Designing a Minibinder Against a Macroglobulin Domain-Containing Protein

How does a helical protein grip a surface of strands and loops, where oily aromatic rings lie among hydroxyls, charges and exposed backbone? Covering the rings sheds water favorably, but any polar group covered along the way needs a new partner. That is the problem posed by our target, a macroglobulin domain-containing protein from Ktedonobacterales.

The target sequence, possibly one domain of the protein: MPEVPKYRCGAWTSTSAPGAYGSITIYAKLTKDVTGVSGAMAQAVIHFKDSDVTLDARPVSDAGGYVNFALPLQGRQPRLSAATIDINFSVQGQTVHCSQAFFTPQ

The starting minibinder, 93 residues long: MNREEIRRFAERFRELFAILAEAADKTDKPHLKPFVNNVQEILEQLEAALDEEDEEDEEDEDEGAEAYISELYRRLEFLEEQLEEFLEERRRD

A model of the two together, with the target as the first chain:
Amino acid sequence: MPEVPKYRCGAWTSTSAPGAYGSITIYAKLTKDVTGVSGAMAQAVIHFKDSDVTLDARPVSDAGGYVNFALPLQGRQPRLSAATIDINFSVQGQTVHCSQAFFTPQ
Amino acid sequence: MNREEIRRFAERFRELFAILAEAADKTDKPHLKPFVNNVQEILEQLEAALDEEDEEDEEDEDEGAEAYISELYRRLEFLEEQLEEFLEERRRD
């Protein structure tokens, strides 16, 4: 009897401690049974202290299951205050939520 | 989530992470180095906070320090699944 495939999704940033007016790259990887899932469209929501921002970009996962987003901070998150990032992928008509990513501007 | 449990978690995490970090130095996969850098930053901060000079000072309990340690632990916990996945991927290569 075949095992039921399990989607996994991780998310991380280029640095957890960016400059408040700097930029970060947000990475995510979607896998199914440890194999990258290509062709899945991703969305990112940034939870700043005073607002939630859904990025306009909708990158599609590559052969390894990876996407990335560019995020200029522009002072939108106070220094020493952690922001969180929620990423999801659309695959086979369902939404797969990644583990939450973080950053704390310096 | 007492301090000793978090310390044991950090030690286990460091062992697994060391394997991945060594492998990352030998590859040109562009996504792996940012992941290793992110984990290294958080793990070093957690280890430093756990090894605080006055770690037995119960009279001056620092609620900010305990919240900080808990936050760092939670961040690593979110990254743990991805770390294990990278290590499994390496074994298949």
């Amino acid at each position: 009897m075949p095992e039921v495939p399990k989607y996994r999704c991780g998310a991380w940033t280029s640095t957890s401690a960016p400059g408040a007016y700097g930029s970060i790259t947000i990475y995510a990887k979607l896998t199914k049974d440890v194999t990258g899932v290509s062709g899945a469209m991703a969305q990112a929501v940034i939870h700043f202290k005073d607002s939630d921002v859904t990025l306009d970009a909708r990158p599609v996962s590559d052969a390894g299951g990876y996407v990335n987003f560019a995020l200029p901070l522009q002072g939108r998150q106070p220094r020493l205050s952690a922001a969180t990032i929620d990423i999801n992928f659309s695959v086979q008509g369902q939404t797969v939520h990644c583990s939450q990513a973080f950053f704390t501007p310096q | 989530m007492n301090r000793e449990e978090i310390r044991r978690f950090a030690e286990r995490f460091r062992e697994l992470f060391a394997i991945l970090a060594e492998a990352a130095d030998k590859t040109d996969k562009p996504h792996l180095k940012p992941f290793v850098n992110n984990v290294q930053e958080i793990l070093e901060q957690l280890e430093a906070a756990l090894d605080e000079e006055d770690e037995e000072d119960e009279e001056d309990e620092d609620e900010g320090a305990e919240a900080y340690i808990s936050e760092l632990y939670r961040r690593l916990e979110f990254l743990e699944e991805q770390l294990e996945e990278f290590l499994e991927e390496r074994r298949r290569d």

All structures and binding effects here are computed estimates that only experiments could confirm. Each candidate makes one or more swaps in the binder and is compared with the current lead, initially the starting design.

1. Problem: Suppose we introduce Arg75Leu. What happens to binding? Solution: Predicted binding falls sharply. Arg75, on helix 3, rests against the target's Phe102 and hydrogen-bonds to its Thr104. With leucine, no reliable bound arrangement emerges. Leucine offers a greasy surface but no polar tip, which this position may need. The starting design stays.

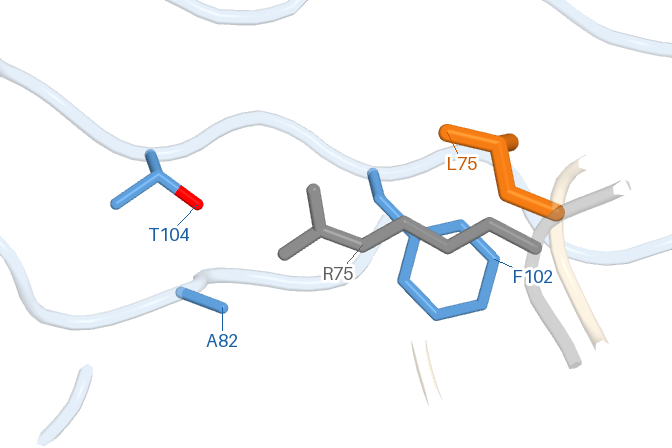
Arg75Leu overlaid on the earlier pose, with the old side chain gray, the new one orange, and target Ala82, Phe102 and Thr104 blue. Each close-up shows one of several predicted models, with close polar atoms joined by dashes; some don't hold up in repeat predictions, and the text doesn't count them.

2. Problem: Is this binder improved by Gln45Met? Solution: It appears so; predicted binding strengthens. Gln45, on helix 2, has no lasting contact with the target, whereas methionine grazes the target's loop residues Ser16 and Ala17. A flexible, nonpolar chain may suit that small patch, though so light a touch is only a partial explanation. This candidate becomes the current lead.

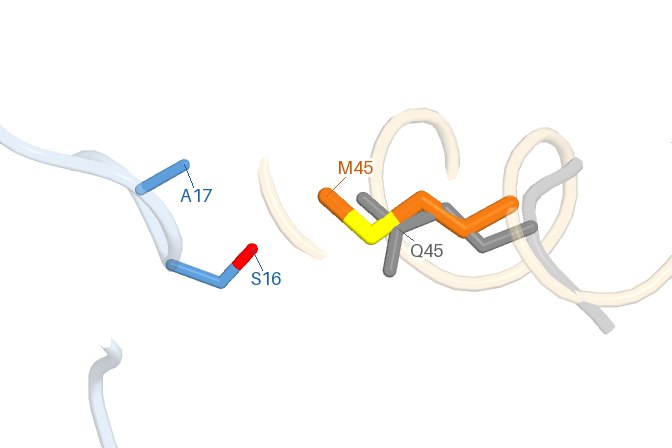
Gln45Met beside target Ser16 and Ala17.

3. Problem: Does Glu41Tyr hurt or help binding? Solution: It hurts badly in the prediction. Glu41, on helix 2, lies against the target's Thr15 and hydrogen-bonds to Thr15 and Ser16, including the Ser16 backbone. The tyrosine version finds no dependable pose. A bulky, rigid ring probably cannot place its hydroxyl where this loop needs a partner.

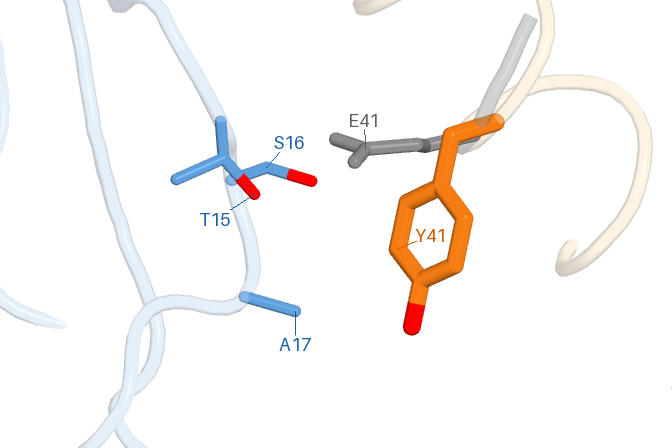
Glu41Tyr with target Thr15, Ser16 and Ala17.

4. Problem: How would binding shift if the binder took on Phe78Asp/Glu89Asp? Solution: It is predicted to weaken greatly. On helix 3, Phe78 sits against the target's Ser99 and Glu89 forms a salt bridge with its Lys29. After the swaps, the complex cannot be modelled with confidence. One replaces a ring with a charge and the other shortens an acid's reach; this candidate cannot apportion the blame.

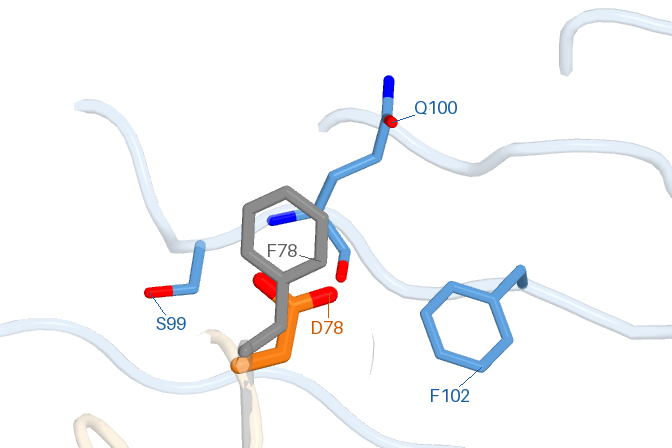
Phe78Asp overlaid on the earlier pose, near target Ser99, Gln100 and Phe102.

5. Problem: We introduce Pro34Leu. What happens to binding? Solution: Computed binding drops steeply. Pro34, on helix 2, nestles against the target's Tyr27, while leucine leaves the binder without a convincing placement. Proline's compact ring sits well on aromatic faces and also constrains the backbone, so being nonpolar may not be enough here.

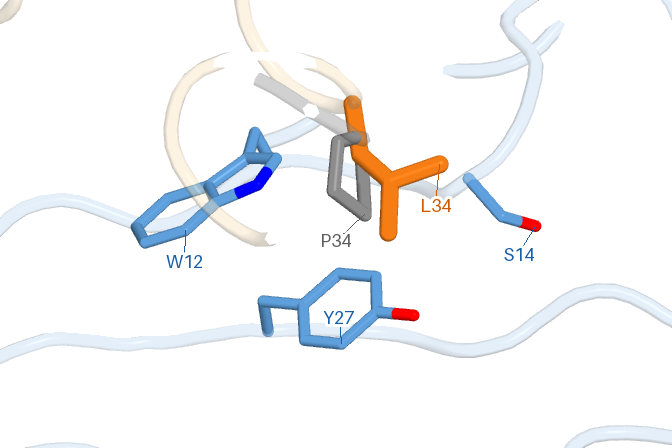
Pro34Leu near target Trp12, Ser14 and Tyr27.

6. Problem: Does Phe78Thr improve the binder? Solution: It appears not; predicted binding is far worse. Phenylalanine covers the target's Ser99, and with threonine no trustworthy pose is found. This time position 78 changes alone and gains no charge, which suggests that losing the broad ring is damaging in itself.

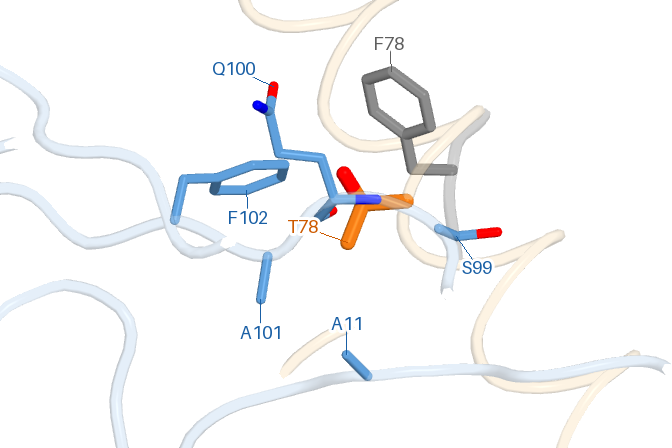
Phe78Thr overlaid on the earlier pose, near target Ser99, Gln100 and Phe102.

7. Problem: Say whether Ile42Leu/Arg92Ile hurts or helps. Solution: It hurts predicted binding. Ile42, on helix 2, presses on the target's Phe102, but leucine only brushes the target's Ser16. On helix 3, Arg92 skims the target's Asp33 and Val34, and isoleucine keeps no regular contact. Either the lost nonpolar packing or the lost positive charge near an acid could be responsible.

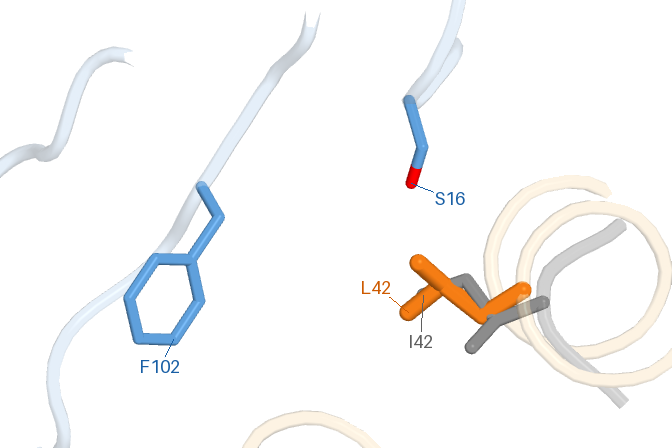
Ile42Leu with target Ser16 and Phe102.

8. Problem: How would binding respond to Ile42Phe? Solution: It is expected to weaken. The new ring settles against the target's Ser16 in place of the Phe102 that isoleucine meets. With position 42 now changed alone, we can infer that extra nonpolar bulk is no substitute for isoleucine's branched shape.

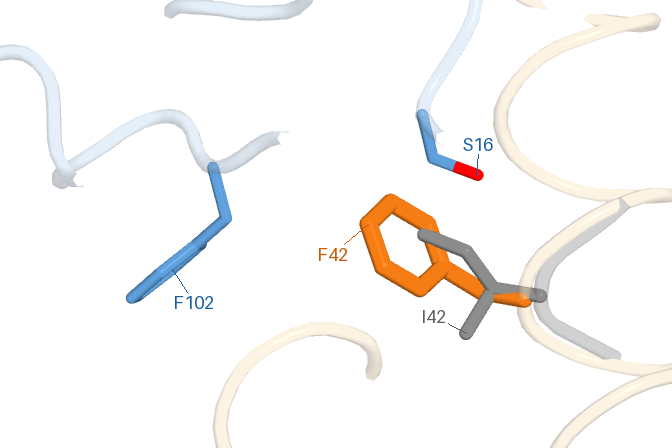
Ile42Phe with target Ser16 and Phe102.

9. Problem: Suppose we make Pro34Lys. What becomes of binding? Solution: It declines severely in the model. Proline's contact with the target's Tyr27 gives way to an uncertain pose. Lysine can in principle pair with an aromatic face, yet it fares as leucine does, pointing to proline's shape or backbone constraint as the useful feature.

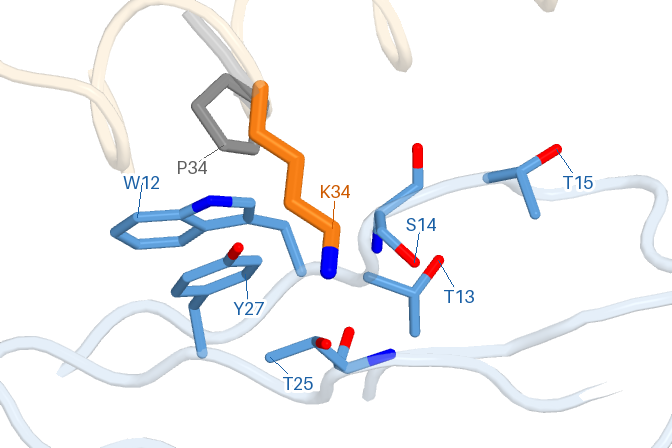
Pro34Lys overlaid on the earlier pose, near target Trp12, Ser14 and Tyr27.

10. Problem: Is the binder better with Phe35Gln? Solution: Apparently not; predicted binding worsens greatly. Phe35, on helix 2, leans on the target's Trp12, and the glutamine version has no well-defined way of docking. A polar amide is probably poor cover for tryptophan's broad, oily ring.

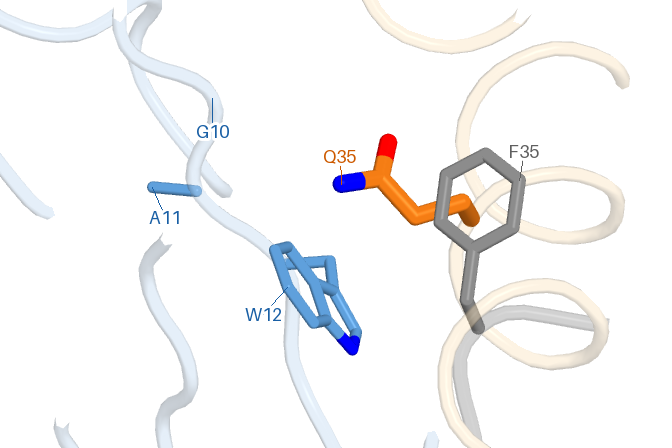
Phe35Gln with target Gly10, Ala11 and Trp12.

11. Problem: Does His31Gln help or hurt? Solution: It hurts, by a wide predicted margin. His31, on helix 2, lies against the target's Tyr27 and Tyr66; with glutamine the placement becomes unreliable. Glutamine can mimic some of histidine's hydrogen bonding, so the flat ring is likely what these tyrosines favor.

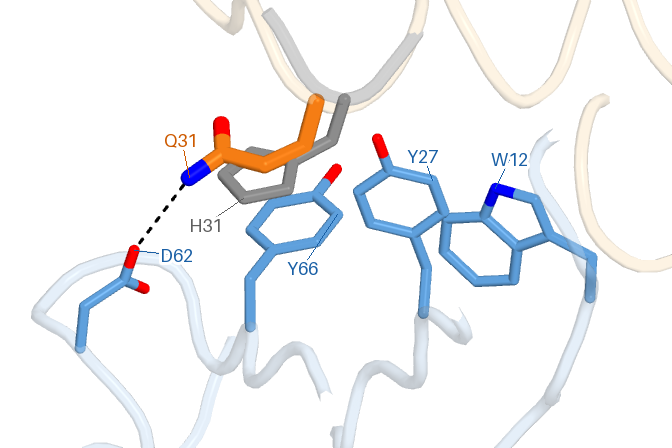
His31Gln among target Trp12, Tyr27, Asp62 and Tyr66.

12. Problem: How would binding shift with Glu80Arg/Glu85Ile? Solution: It is predicted to strengthen. Both sit on helix 3. Glu85 touches and hydrogen-bonds to the target's Thr31, whereas isoleucine rests on the target's Arg8, perhaps using its hydrocarbon stem. Position 80 makes no sustained contact before or after, though reversing its charge could affect the helix or the overall electrostatics. Neither swap can claim the gain alone, and both enter the current lead.

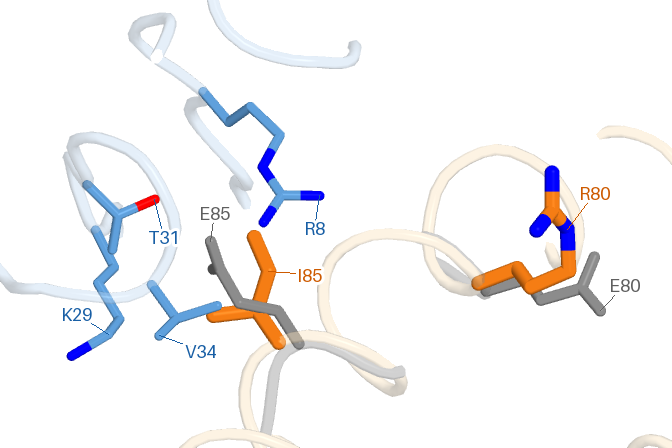
Glu80Arg/Glu85Ile, with target Arg8, Lys29, Thr31 and Val34.

13. Problem: We introduce Asn38Asp. What happens to binding? Solution: Modelled binding falls sharply. Asn38, on helix 2, hydrogen-bonds to the target's Thr13. Aspartate touches Thr13 and bonds to the target backbone at Thr13 and Ser16, but the binder shifts and its Ile42 loses the target's Phe102. Burying a charge that cannot donate hydrogen bonds may cost more than the new bonds repay.

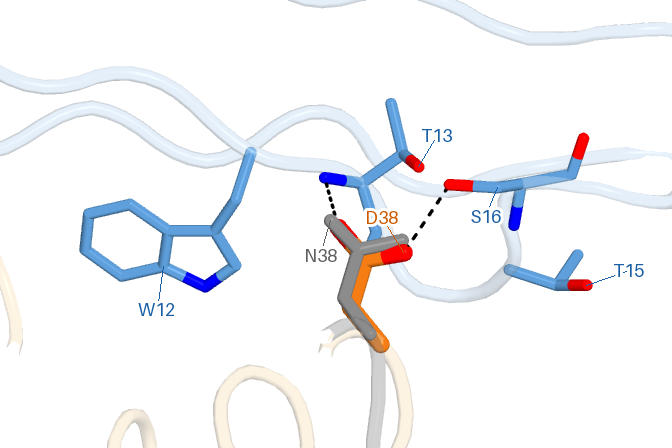
Asn38Asp with target Trp12, Thr13, Thr15 and Ser16.

14. Problem: Is this binder improved by Arg75Gln? Solution: It appears not; predicted binding is about the same. Glutamine lies on the target's Phe102 as arginine does. Nearby, binder Ile42 trades Phe102 for the target's Ser16, while binder Phe78 picks up Phe102 and binder Asn38 leans on the target's Thr13. Recalling leucine, we can infer that position 75 wants a long, polar-tipped chain, with charge optional. The current lead keeps arginine.

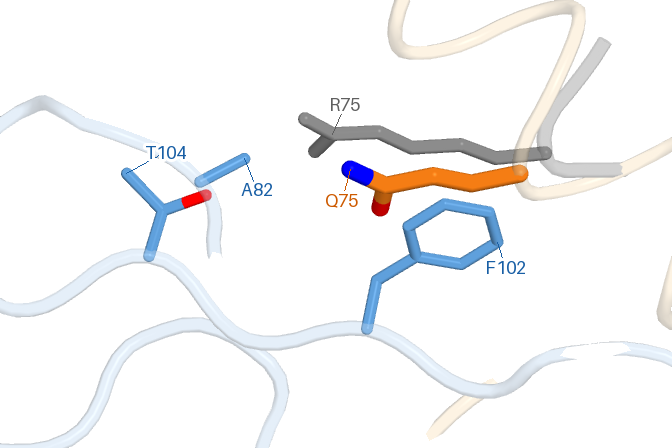
Arg75Gln near target Ala82, Phe102 and Thr104.

15. Problem: Say whether Glu89Ser hurts or helps. Solution: It hurts heavily in the calculation. Glutamate pairs with the target's Lys29, and with serine no credible pose remains. Short and neutral, serine cannot make that salt bridge, which therefore looks like an important anchor.

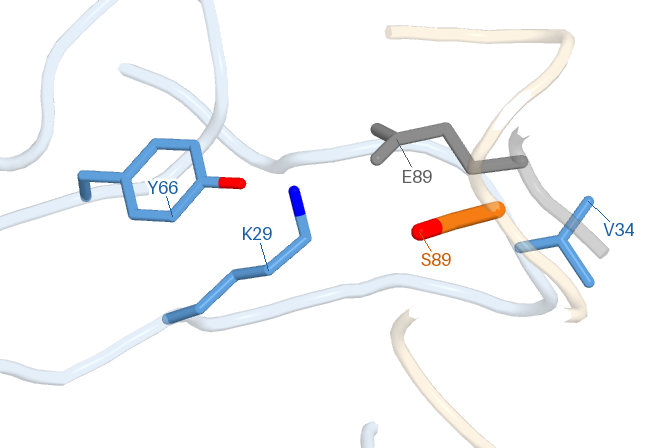
Glu89Ser near target Lys29, Val34 and Tyr66.

16. Problem: How would binding shift if the binder took on Glu41Gln? Solution: It would probably not shift, by this prediction. Glutamine preserves the packing on the target's Thr15 and the hydrogen bonds to Thr15 and Ser16, backbone included. The loop seems to need the reach and hydrogen bonding more than the charge. Glutamate stays.

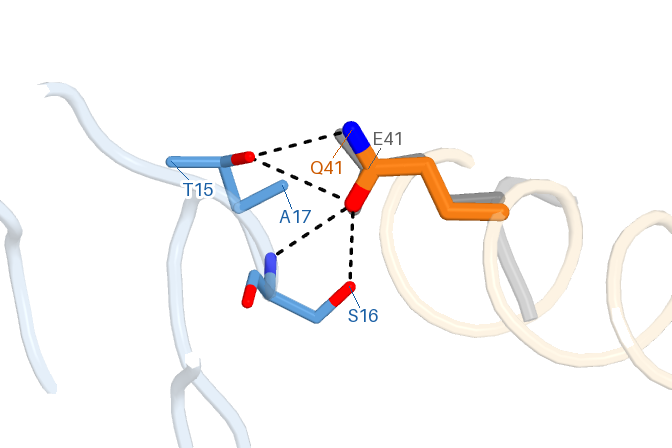
Glu41Gln with target Thr15, Ser16 and Ala17.

17. Problem: Suppose we introduce Glu41Thr. What happens to binding? Solution: Predicted binding decreases. Glutamate's hydrogen bonds to the target's Thr15 and Ser16 disappear, and threonine only just reaches Ser16. Threonine is apparently too short and tyrosine too bulky, while glutamate and glutamine fit the gap.

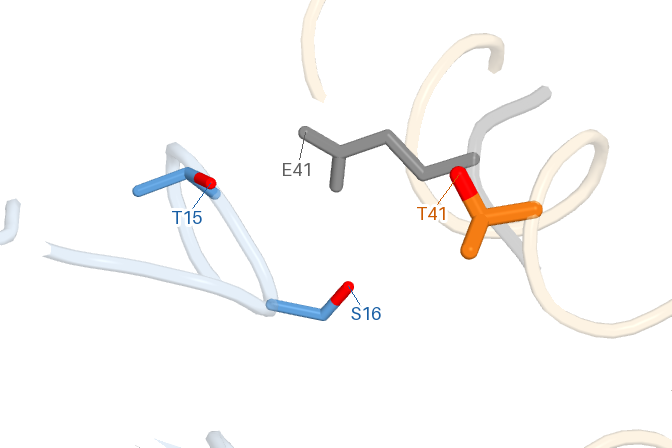
Glu41Thr with target Thr15 and Ser16.

18. Problem: Is the binder improved by Glu71Phe? Solution: It appears so, with a large predicted gain. Glu71, on helix 3, has no settled partner, but phenylalanine packs against the target's Ala82, Thr84 and Phe102. On helix 2, Asn38 now touches the target's Thr13 and takes up a hydrogen bond to its Ser16, Glu41 gives one up there, and Met45 closes in on that serine. The ring probably extends the interface over an underused, largely nonpolar patch. This candidate becomes the current lead.

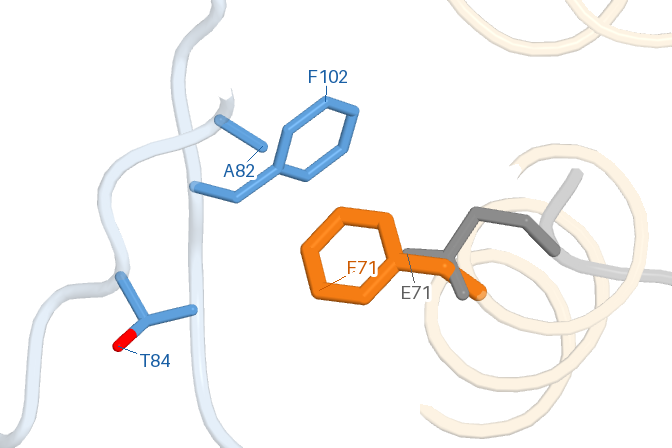
Glu71Phe with target Ala82, Thr84 and Phe102.

The best design overall carries Gln45Met/Glu71Phe/Glu80Arg/Glu85Ile. Its interface is modelled with confidence, and it is predicted to bind far better than the start.

Its sequence: MNREEIRRFAERFRELFAILAEAADKTDKPHLKPFVNNVQEILEMLEAALDEEDEEDEEDEDEGAEAYISFLYRRLEFLREQLEIFLEERRRD

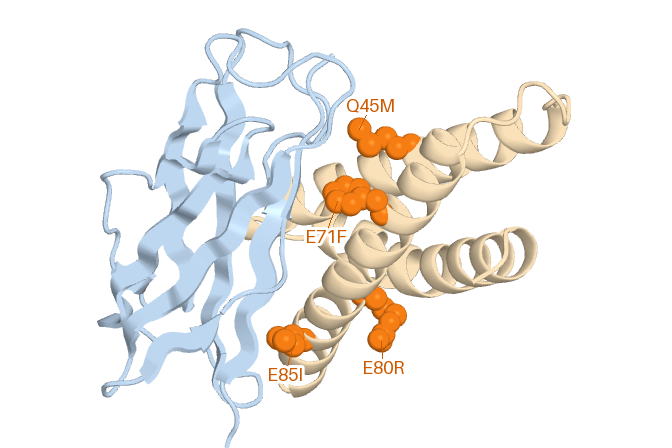
The whole final complex, with the target pale blue, the binder pale orange, and side chains that differ from the start as orange spheres.

So what does this target want? The predictions favor well-fitted cover for its aromatic rings: binder His31 on Tyr66, Pro34 on Tyr27, Phe35 on Trp12, and Ile42 and Phe71 on Phe102. They also favor a broad ring at binder position 78, over the target's Ser99 and Gln100, and a long, polar-tipped arginine or glutamine at 75. Binder Gln82 and Phe86 meet the target's Trp12 too, but go untested.

Along the target's stretch from Thr13 to Ala17, the predictions favor neutral asparagine at binder position 38, glutamate or glutamine at 41, and methionine at 45. Toward the end of helix 3, they favor Glu89 for the target's Lys29, and Ile85 against the target's Arg8 and Val34, though that isoleucine is tested only together with Arg80.

What they disfavor is stripping the rings from binder positions 31, 34, 35 and 78, putting an acid at 38 or leucine at 75, reshaping Ile42, or losing the fit and reach of the polar chains at 41 and 89. The clearest computed gains come from keeping those contacts and adding nonpolar side chains where the binder has not yet engaged the target.